The starting design was a 68-residue minibinder directed against a DUF4082 domain-containing protein from Chloroflexi bacterium RBG_16_56_11. All structures and effects described here were predicted, and none rests on a binding measurement.

Target sequence: MVTFGLSSIEGSADESPNYLNAMRFQNTAGTGNLVKLEILIDDISPTGNVRMGIYADNNGSPGSRLLDAGEVNVSNGWVGSSGLNLPVTQGTYYWLVFVLQSTNRVSGRTGQPANSHHWYYYAYNALPSPYNVNGTDHGSSDAQWAMRATVSVGP

Starting binder sequence: DEEEEEEEEGRRELKELIESYKESGGKGDPKKYLEAAEKIARKHFPDDPFHAYIQFQHEFSRLLRDLQ

Predicted complex (target, then binder):
Amino acid sequence: MVTFGLSSIEGSADESPNYLNAMRFQNTAGTGNLVKLEILIDDISPTGNVRMGIYADNNGSPGSRLLDAGEVNVSNGWVGSSGLNLPVTQGTYYWLVFVLQSTNRVSGRTGQPANSHHWYYYAYNALPSPYNVNGTDHGSSDAQWAMRATVSVGP
Amino acid sequence: DEEEEEEEEGRRELKELIESYKESGGKGDPKKYLEAAEKIARKHFPDDPFHAYIQFQHEFSRLLRDLQ
Repeated sequence: MVTFGLSSIEGSADESPNYLNAMRFQNTAGTGNLVKLEILIDDISPTGNVRMGIYADNNGSPGSRLLDAGEVNVSNGWVGSSGLNLPVTQGTYYWLVFVLQSTNRVSGRTGQPANSHHWYYYAYNALPSPYNVNGTDHGSSDAQWAMRATVSVGP
Repeated sequence: DEEEEEEEEGRRELKELIESYKESGGKGDPKKYLEAAEKIARKHFPDDPFHAYIQFQHEFSRLLRDLQ
């Protein structure tokens, strides 16, 4: 089991509900089966739920939905879903995506690759397919919220 | 002290970015403003640049909605 995603943290900040955040990562873990997807929560009083998923890379932007990891209760630490089943390829870029139901403090960092974080307003609901930016409240940046995926690498 | 002065300068620079975008009437390139804000956050808030940047991003996001 090997992970890819954000491995170092500068701090934590509140994230508002109803924003579909996507963070771009290269799968450096290896070719195999993606089995777990997690977000790092650092809140004094975590509340509500989070939905997460994996989206394909479309020329440096998030594209089609590859995996809907479903809804989990927010709690402190690395929280997410296991028992997932998505074939992934070493060296391929994937977008790790989340939307919060309520405000929670999430860990993260700046200094990531250009435009490796996208967001847009998306009322808390089942994850869309594809990632479909709309409205004026959207953007991209080189700061990322802390998410990671676990890959069962092997033949 | 020296740390307090550095953070005050950072807050001033971030405020100037917000005002600059307002004066442009929303015609500036949002990406350039966010890039500038990250540099300011890393320079003036070295102990927690992520928090400083995200606070700017949230304020800037609200501004983007208001200038729609």

The binder laid its second and third helices across a surface of strands and loops. From helix 2, L34 rested on the target's W119, E38 reached the loop containing T110 and G111, and R42 formed a salt bridge with E10. Along helix 3, F50 sat among target residues S12, A13, S107 to T110, A143 and W145, with I54 alongside. Further on, the binder's H58 hydrogen-bonded to the target's E15, while S61 and R65 engaged D137. Each step was compared with the reference, the best design up to that point.

## Step 1: Position 38

Mutating E to Q at position 38, in helix 2, was predicted to weaken binding. The glutamate had packed against the target's T110 and D142 and hydrogen-bonded to the backbone of G111, whereas glutamine lay against S141 instead. The binder's R42 also traded its links to E10 and T110 for a salt bridge with D142. Relieving the like-charge pairing with D142 apparently did not repay these losses, and E38 was retained.

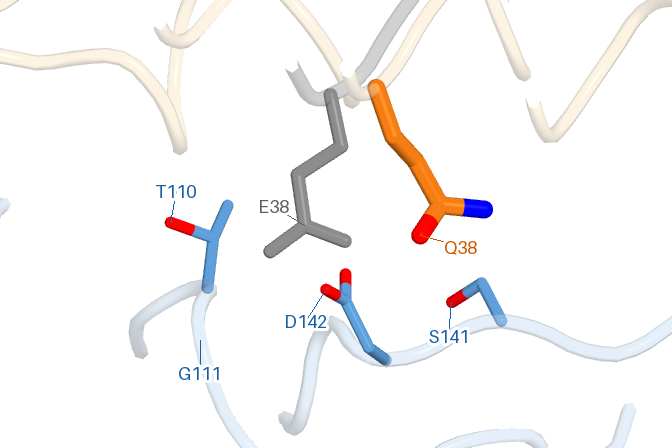
E to Q at position 38 near target T110, G111, S141 and D142, with the old side chain gray, the new one orange and target residues blue. Here and below, any dashes link polar atoms that lie close in one sampled model; the text goes by what most predictions agree on, which may be fewer bonds.

## Step 2: Position 68

In the model, binding moved neither up nor down after mutation of Q to G at position 68. This terminal glutamine had rested on the target's T136, which glycine only grazed. Elsewhere, the binder's S61 and L64 took up packing on W119 as L34 let go, and S61 gained a hydrogen bond to Y19. The terminal contact seemed dispensable, but the reference was left unchanged.

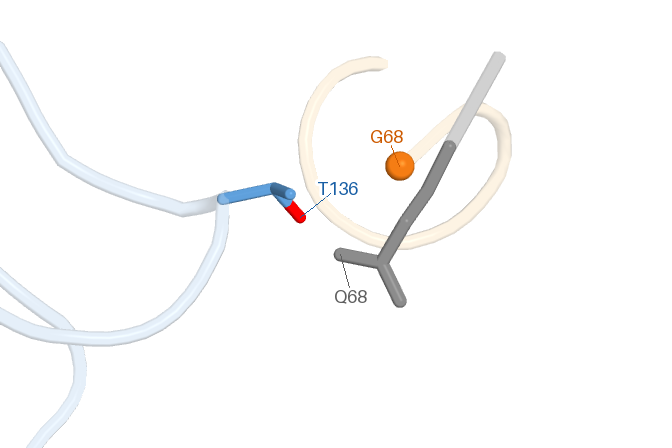
Q to G at position 68, beside target T136.

## Step 3: Position 48

When D to P at position 48 was introduced, the predicted result was severe impairment. The aspartate, in the loop before helix 3, had only brushed the target's E10, G11 and S12, yet the mutant could not be placed reliably on the target. Such faint contacts did not explain the loss. Proline may have distorted the turn into the helix, and it was not adopted.

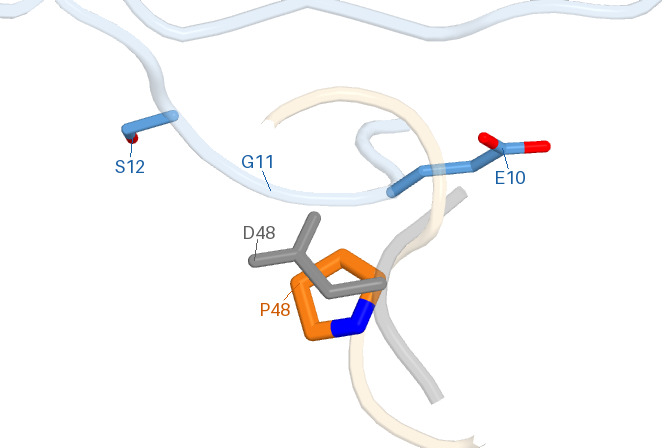
D to P at position 48, with target E10, G11 and S12.

## Step 4: Position 49

The binder carrying P to A at position 49 was expected to bind about as strongly as the reference. Proline, at the start of helix 3, had packed against the target's E10, and alanine hardly reached it. Neither that contact nor the rigid ring appeared essential. With nothing gained, P49 stayed.

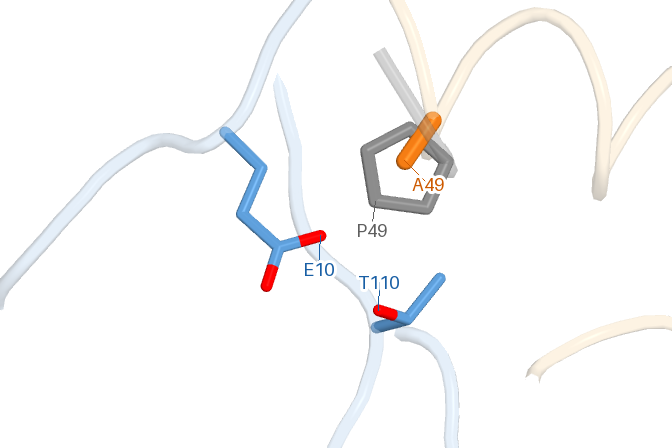
P to A at position 49, near target E10 and T110.

## Step 5: Position 54

With I to W at position 54 in place, predicted binding was far weaker than for the reference. Isoleucine had fitted against the target's A13 and W145 from helix 3, while the tryptophan mutant had no dependable bound arrangement. The indole was probably too bulky for this space and held the helix off the surface. I54 was kept.

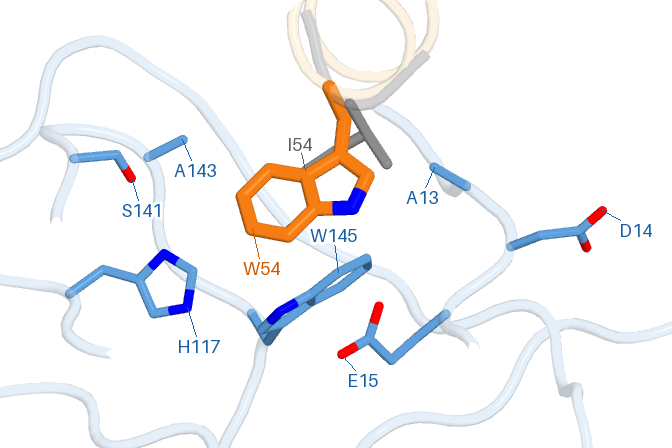
I to W at position 54, among target residues including A13, E15, A143 and W145.

## Step 6: Position 31

Mutating K to N at position 31, in helix 2, strengthened modelled binding. Lysine had made only glancing contact with the target's N115, whereas asparagine hydrogen-bonded to S140. A short amide can both donate and accept hydrogen bonds, and it plausibly anchored this end of the helix better than a long, flexible lysine. The gain came despite the binder's L34 slipping off W119, and this design became the reference.

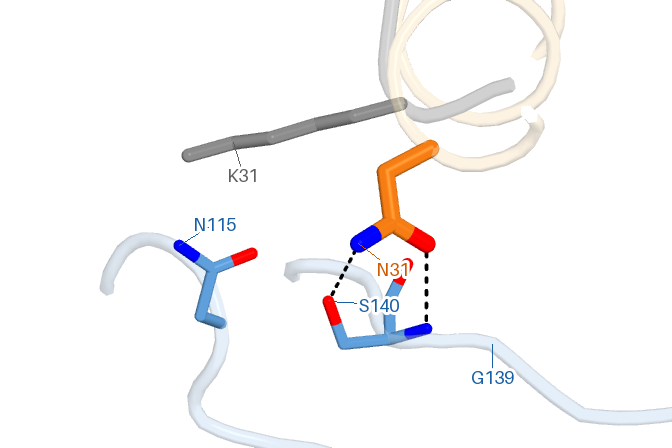
K to N at position 31, with target N115, G139 and S140.

## Step 7: Position 61

Computed binding moved downward after mutation of S to N at position 61, in helix 3. In the reference, serine hydrogen-bonded to the target's Y19 and D137 and packed against W119. Asparagine preserved only the packing, which suggested that in this setting the larger amide could not match the geometry of the small hydroxyl. The mutation was set aside.

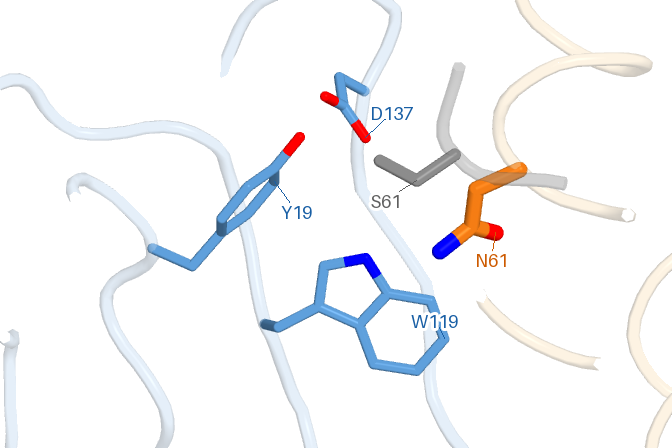
S to N at position 61, with target Y19, W119 and D137.

## Step 8: Position 50

For F to V at position 50, the model's verdict was a large impairment. The phenyl ring, early in helix 3, had gathered the target's S12, A13, S107 to T110, A143 and W145 around it. With valine, no trustworthy complex emerged. A short, branched side chain presumably left this pocket unfilled, and F50 remained.

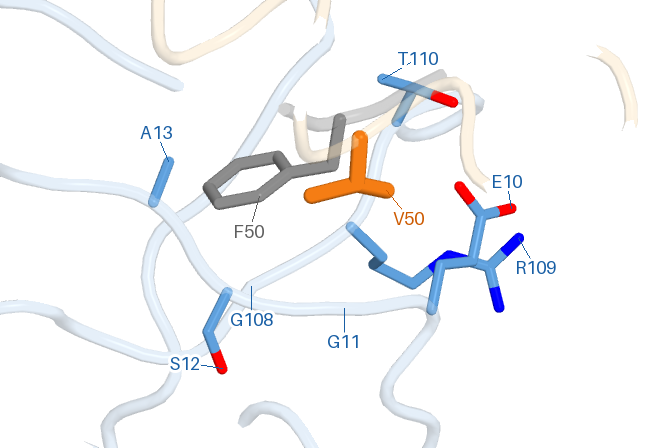
F to V at position 50, beside target E10 to A13 and G108 to T110.

## Step 9: Position 50 again

The variant with F to L at position 50 was predicted to bind more weakly than the reference. Leucine still met the target's S12, A13 and G108 to T110, but no longer reached S107, A143 or W145. Its penalty was milder than that of valine, consistent with a pocket that rewarded hydrophobic reach and was best filled by the aromatic ring. The reference stood.

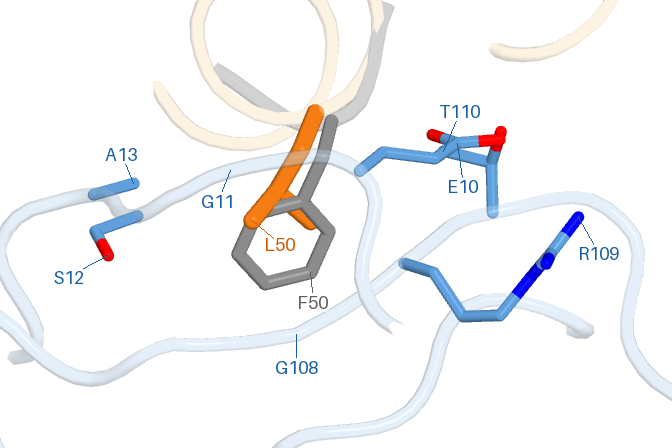
F to L at position 50, beside target E10 to A13 and G108 to T110.

## Step 10: Position 38 again

With E to N at position 38, binding was expected to be weaker than for the reference. Asparagine stayed against the target's T110 and D142 and even hydrogen-bonded to D142, but lost the bond to the G111 backbone. Glutamine had lost the same bond, so the length and carboxylate of glutamate seemed jointly needed to make it. E38 was again retained.

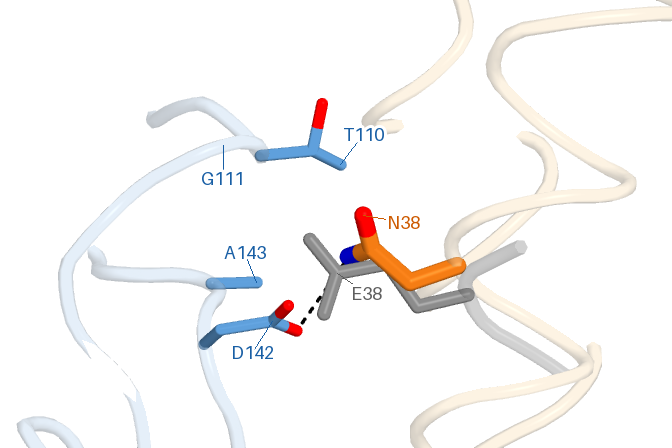
E to N at position 38, with target T110, G111, D142 and A143.

## Step 11: Position 34

Mutating L to F at position 34, in helix 2, greatly strengthened predicted binding. In the reference, leucine only skimmed the target's W119 and S140. Phenylalanine packed against W119, and the binder's R65 gained contact with the target's Y121. The larger, flat ring probably closed a gap beside the tryptophan and buried more nonpolar surface. The new reference carried F34 together with N31.

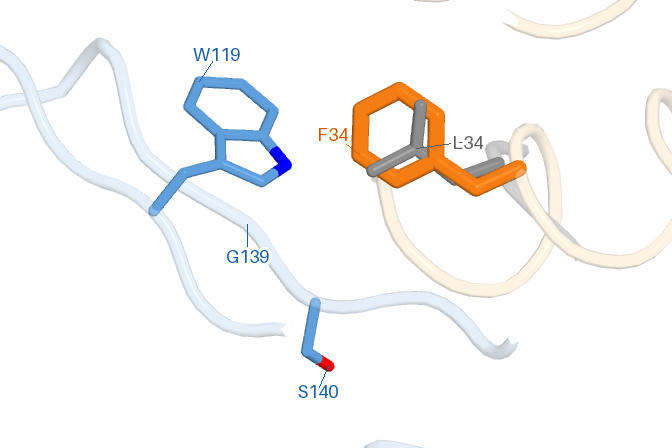
L to F at position 34, with target W119, G139 and S140.

## Step 12: Positions 48 and 50

After D to H at position 48 and F to L at position 50, modelled binding moved sharply downward. Histidine made no lasting contact with the target. Leucine again fell short of S107, A143 and W145, and the backbone hydrogen bond that F50 now made to E10 disappeared. The binder's P49, H51 and S61 also lost contacts, although F34 picked up the target's G139. Leucine had already been unfavorable in an earlier background, but the share due to histidine could not be separated. Neither mutation was kept.

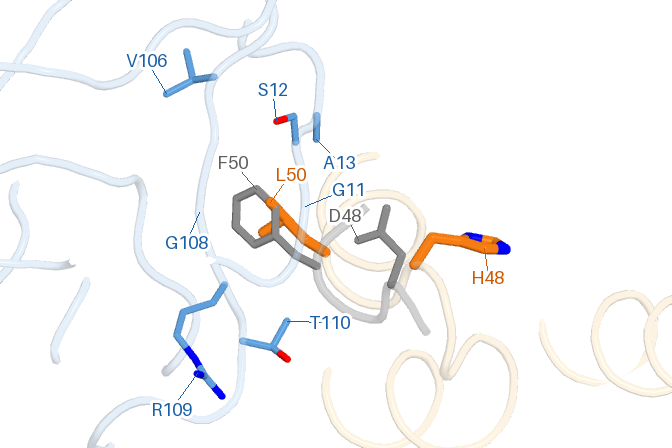
D to H at position 48 and F to L at position 50, near target G11 to A13, V106 and G108 to T110.

## Step 13: Positions 35 and 61

When E to N at position 35 and S to N at position 61 were introduced together, the prediction was an improvement. In helix 2, E35 had lacked a stable target contact, and N35 lightly approached S141 and D142. N61 gave up serine's hydrogen bonds to Y19 and D137, instead bonding to W119 and packing on D137. The binder's R65 left Y121 and bonded to Y19, while Q68 bonded to T136.

Removing an acid near the target's D142 may have helped, as may the rearranged hydrogen bonds. However, N61 alone had been unfavorable before F34 was present, and N35 was never tested alone, so neither could take the credit. Both passed into the reference.

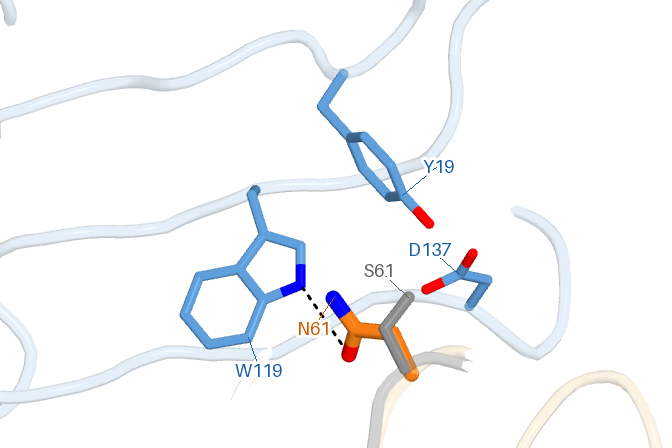
S to N at position 61, with target Y19, W119 and D137.

## Step 14: Positions 51 and 65

The binder combining H to L at position 51 with R to E at position 65, both in helix 3, was computed to bind more weakly than the reference. Leucine packed on the target's A13 as histidine had. Glutamate lost arginine's salt bridge with D137 and hydrogen bond to Y19, while the binder's Q68 came away from T136 and F50 from A143. The charge reversal was the more obvious suspect, though the pair alone could not establish that. Both mutations were dropped.

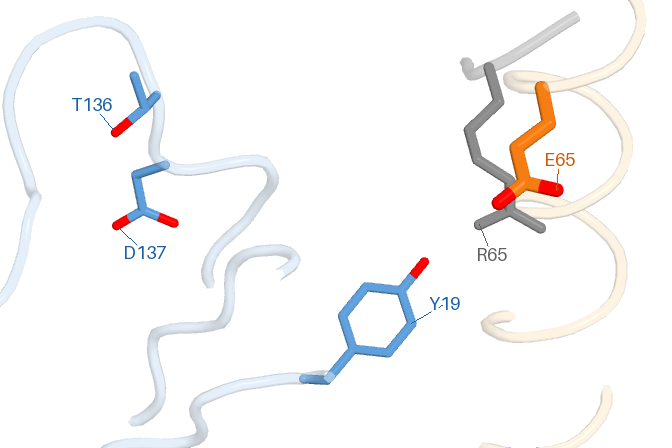
R to E at position 65, with target Y19, T136 and D137.

## Step 15: Position 65

With only R to E at position 65 in place, predicted binding was far weaker than for the reference. Arginine's links to the target's Y19 and D137 gave way to one carboxylate lying near another, so attraction had probably turned into repulsion. The contacts did not fully explain why the loss had been smaller alongside L51. R65 was retained.

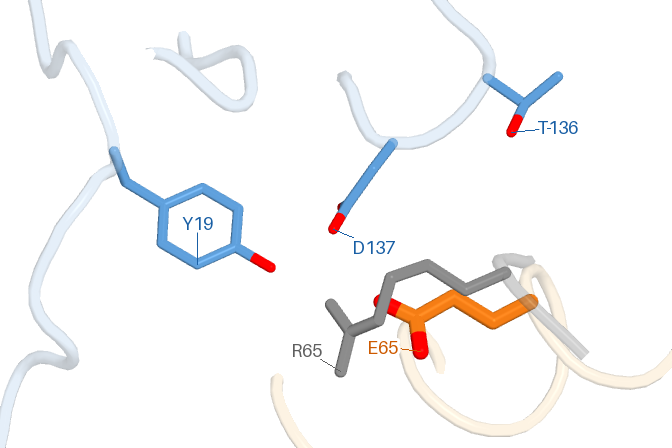
R to E at position 65 as a single mutation, near target Y19, T136 and D137.

## Step 16: Positions 51 and 64

Mutating H to L at position 51 and L to Y at position 64 greatly weakened modelled binding. Locally little changed: L51 still packed on the target's A13, and Y64, late in helix 3, scarcely met T136. Further away, the binder's N31 lost its packing and backbone hydrogen bond with S140, F50 lost its bond to E10, and Y53 gained contact with T110. This suggested a shift of the whole binder, which could not be assigned to either mutation. Neither was adopted.

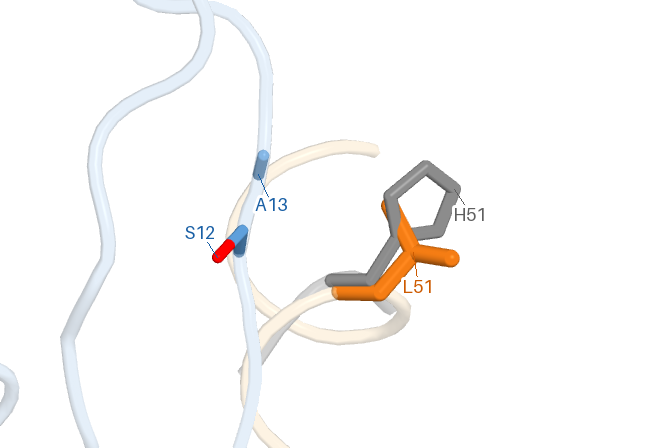
H to L at position 51, beside target S12 and A13.

## The final design

The best design came from step 13 and carried K to N at position 31, L to F at position 34, E to N at position 35 and S to N at position 61. Its interface was modelled with confidence, and it was predicted to bind far more strongly than the starting design.

Final binder sequence: DEEEEEEEEGRRELKELIESYKESGGKGDPNKYFNAAEKIARKHFPDDPFHAYIQFQHEFNRLLRDLQ

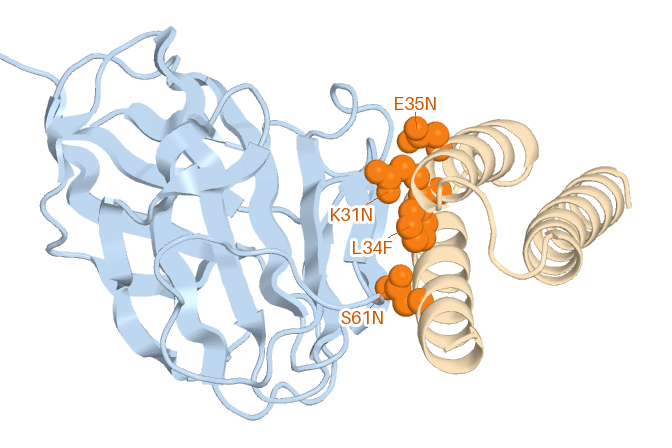
The final complex, with the target pale blue, the binder pale orange and side chains that differ from the start as orange spheres.

The predictions favored a binder with phenylalanine at position 50, filling the pocket between the target's A13, G108 to T110 and W145, a compact hydrophobe at position 54, and an aromatic ring at position 34 against W119. Around these, they favored a short amide at position 31 for S140, glutamate at position 38 for the G111 backbone, and arginine at position 65 for D137 and Y19. Position 61 suited a small polar residue, with asparagine favored only in the company of F34 and N35, while positions 49 and 68 tolerated smaller side chains. The models argued against shrinking F50, placing tryptophan at position 54 or proline at position 48, replacing E38 with an amide, and presenting an acid to the target's D137 from position 65.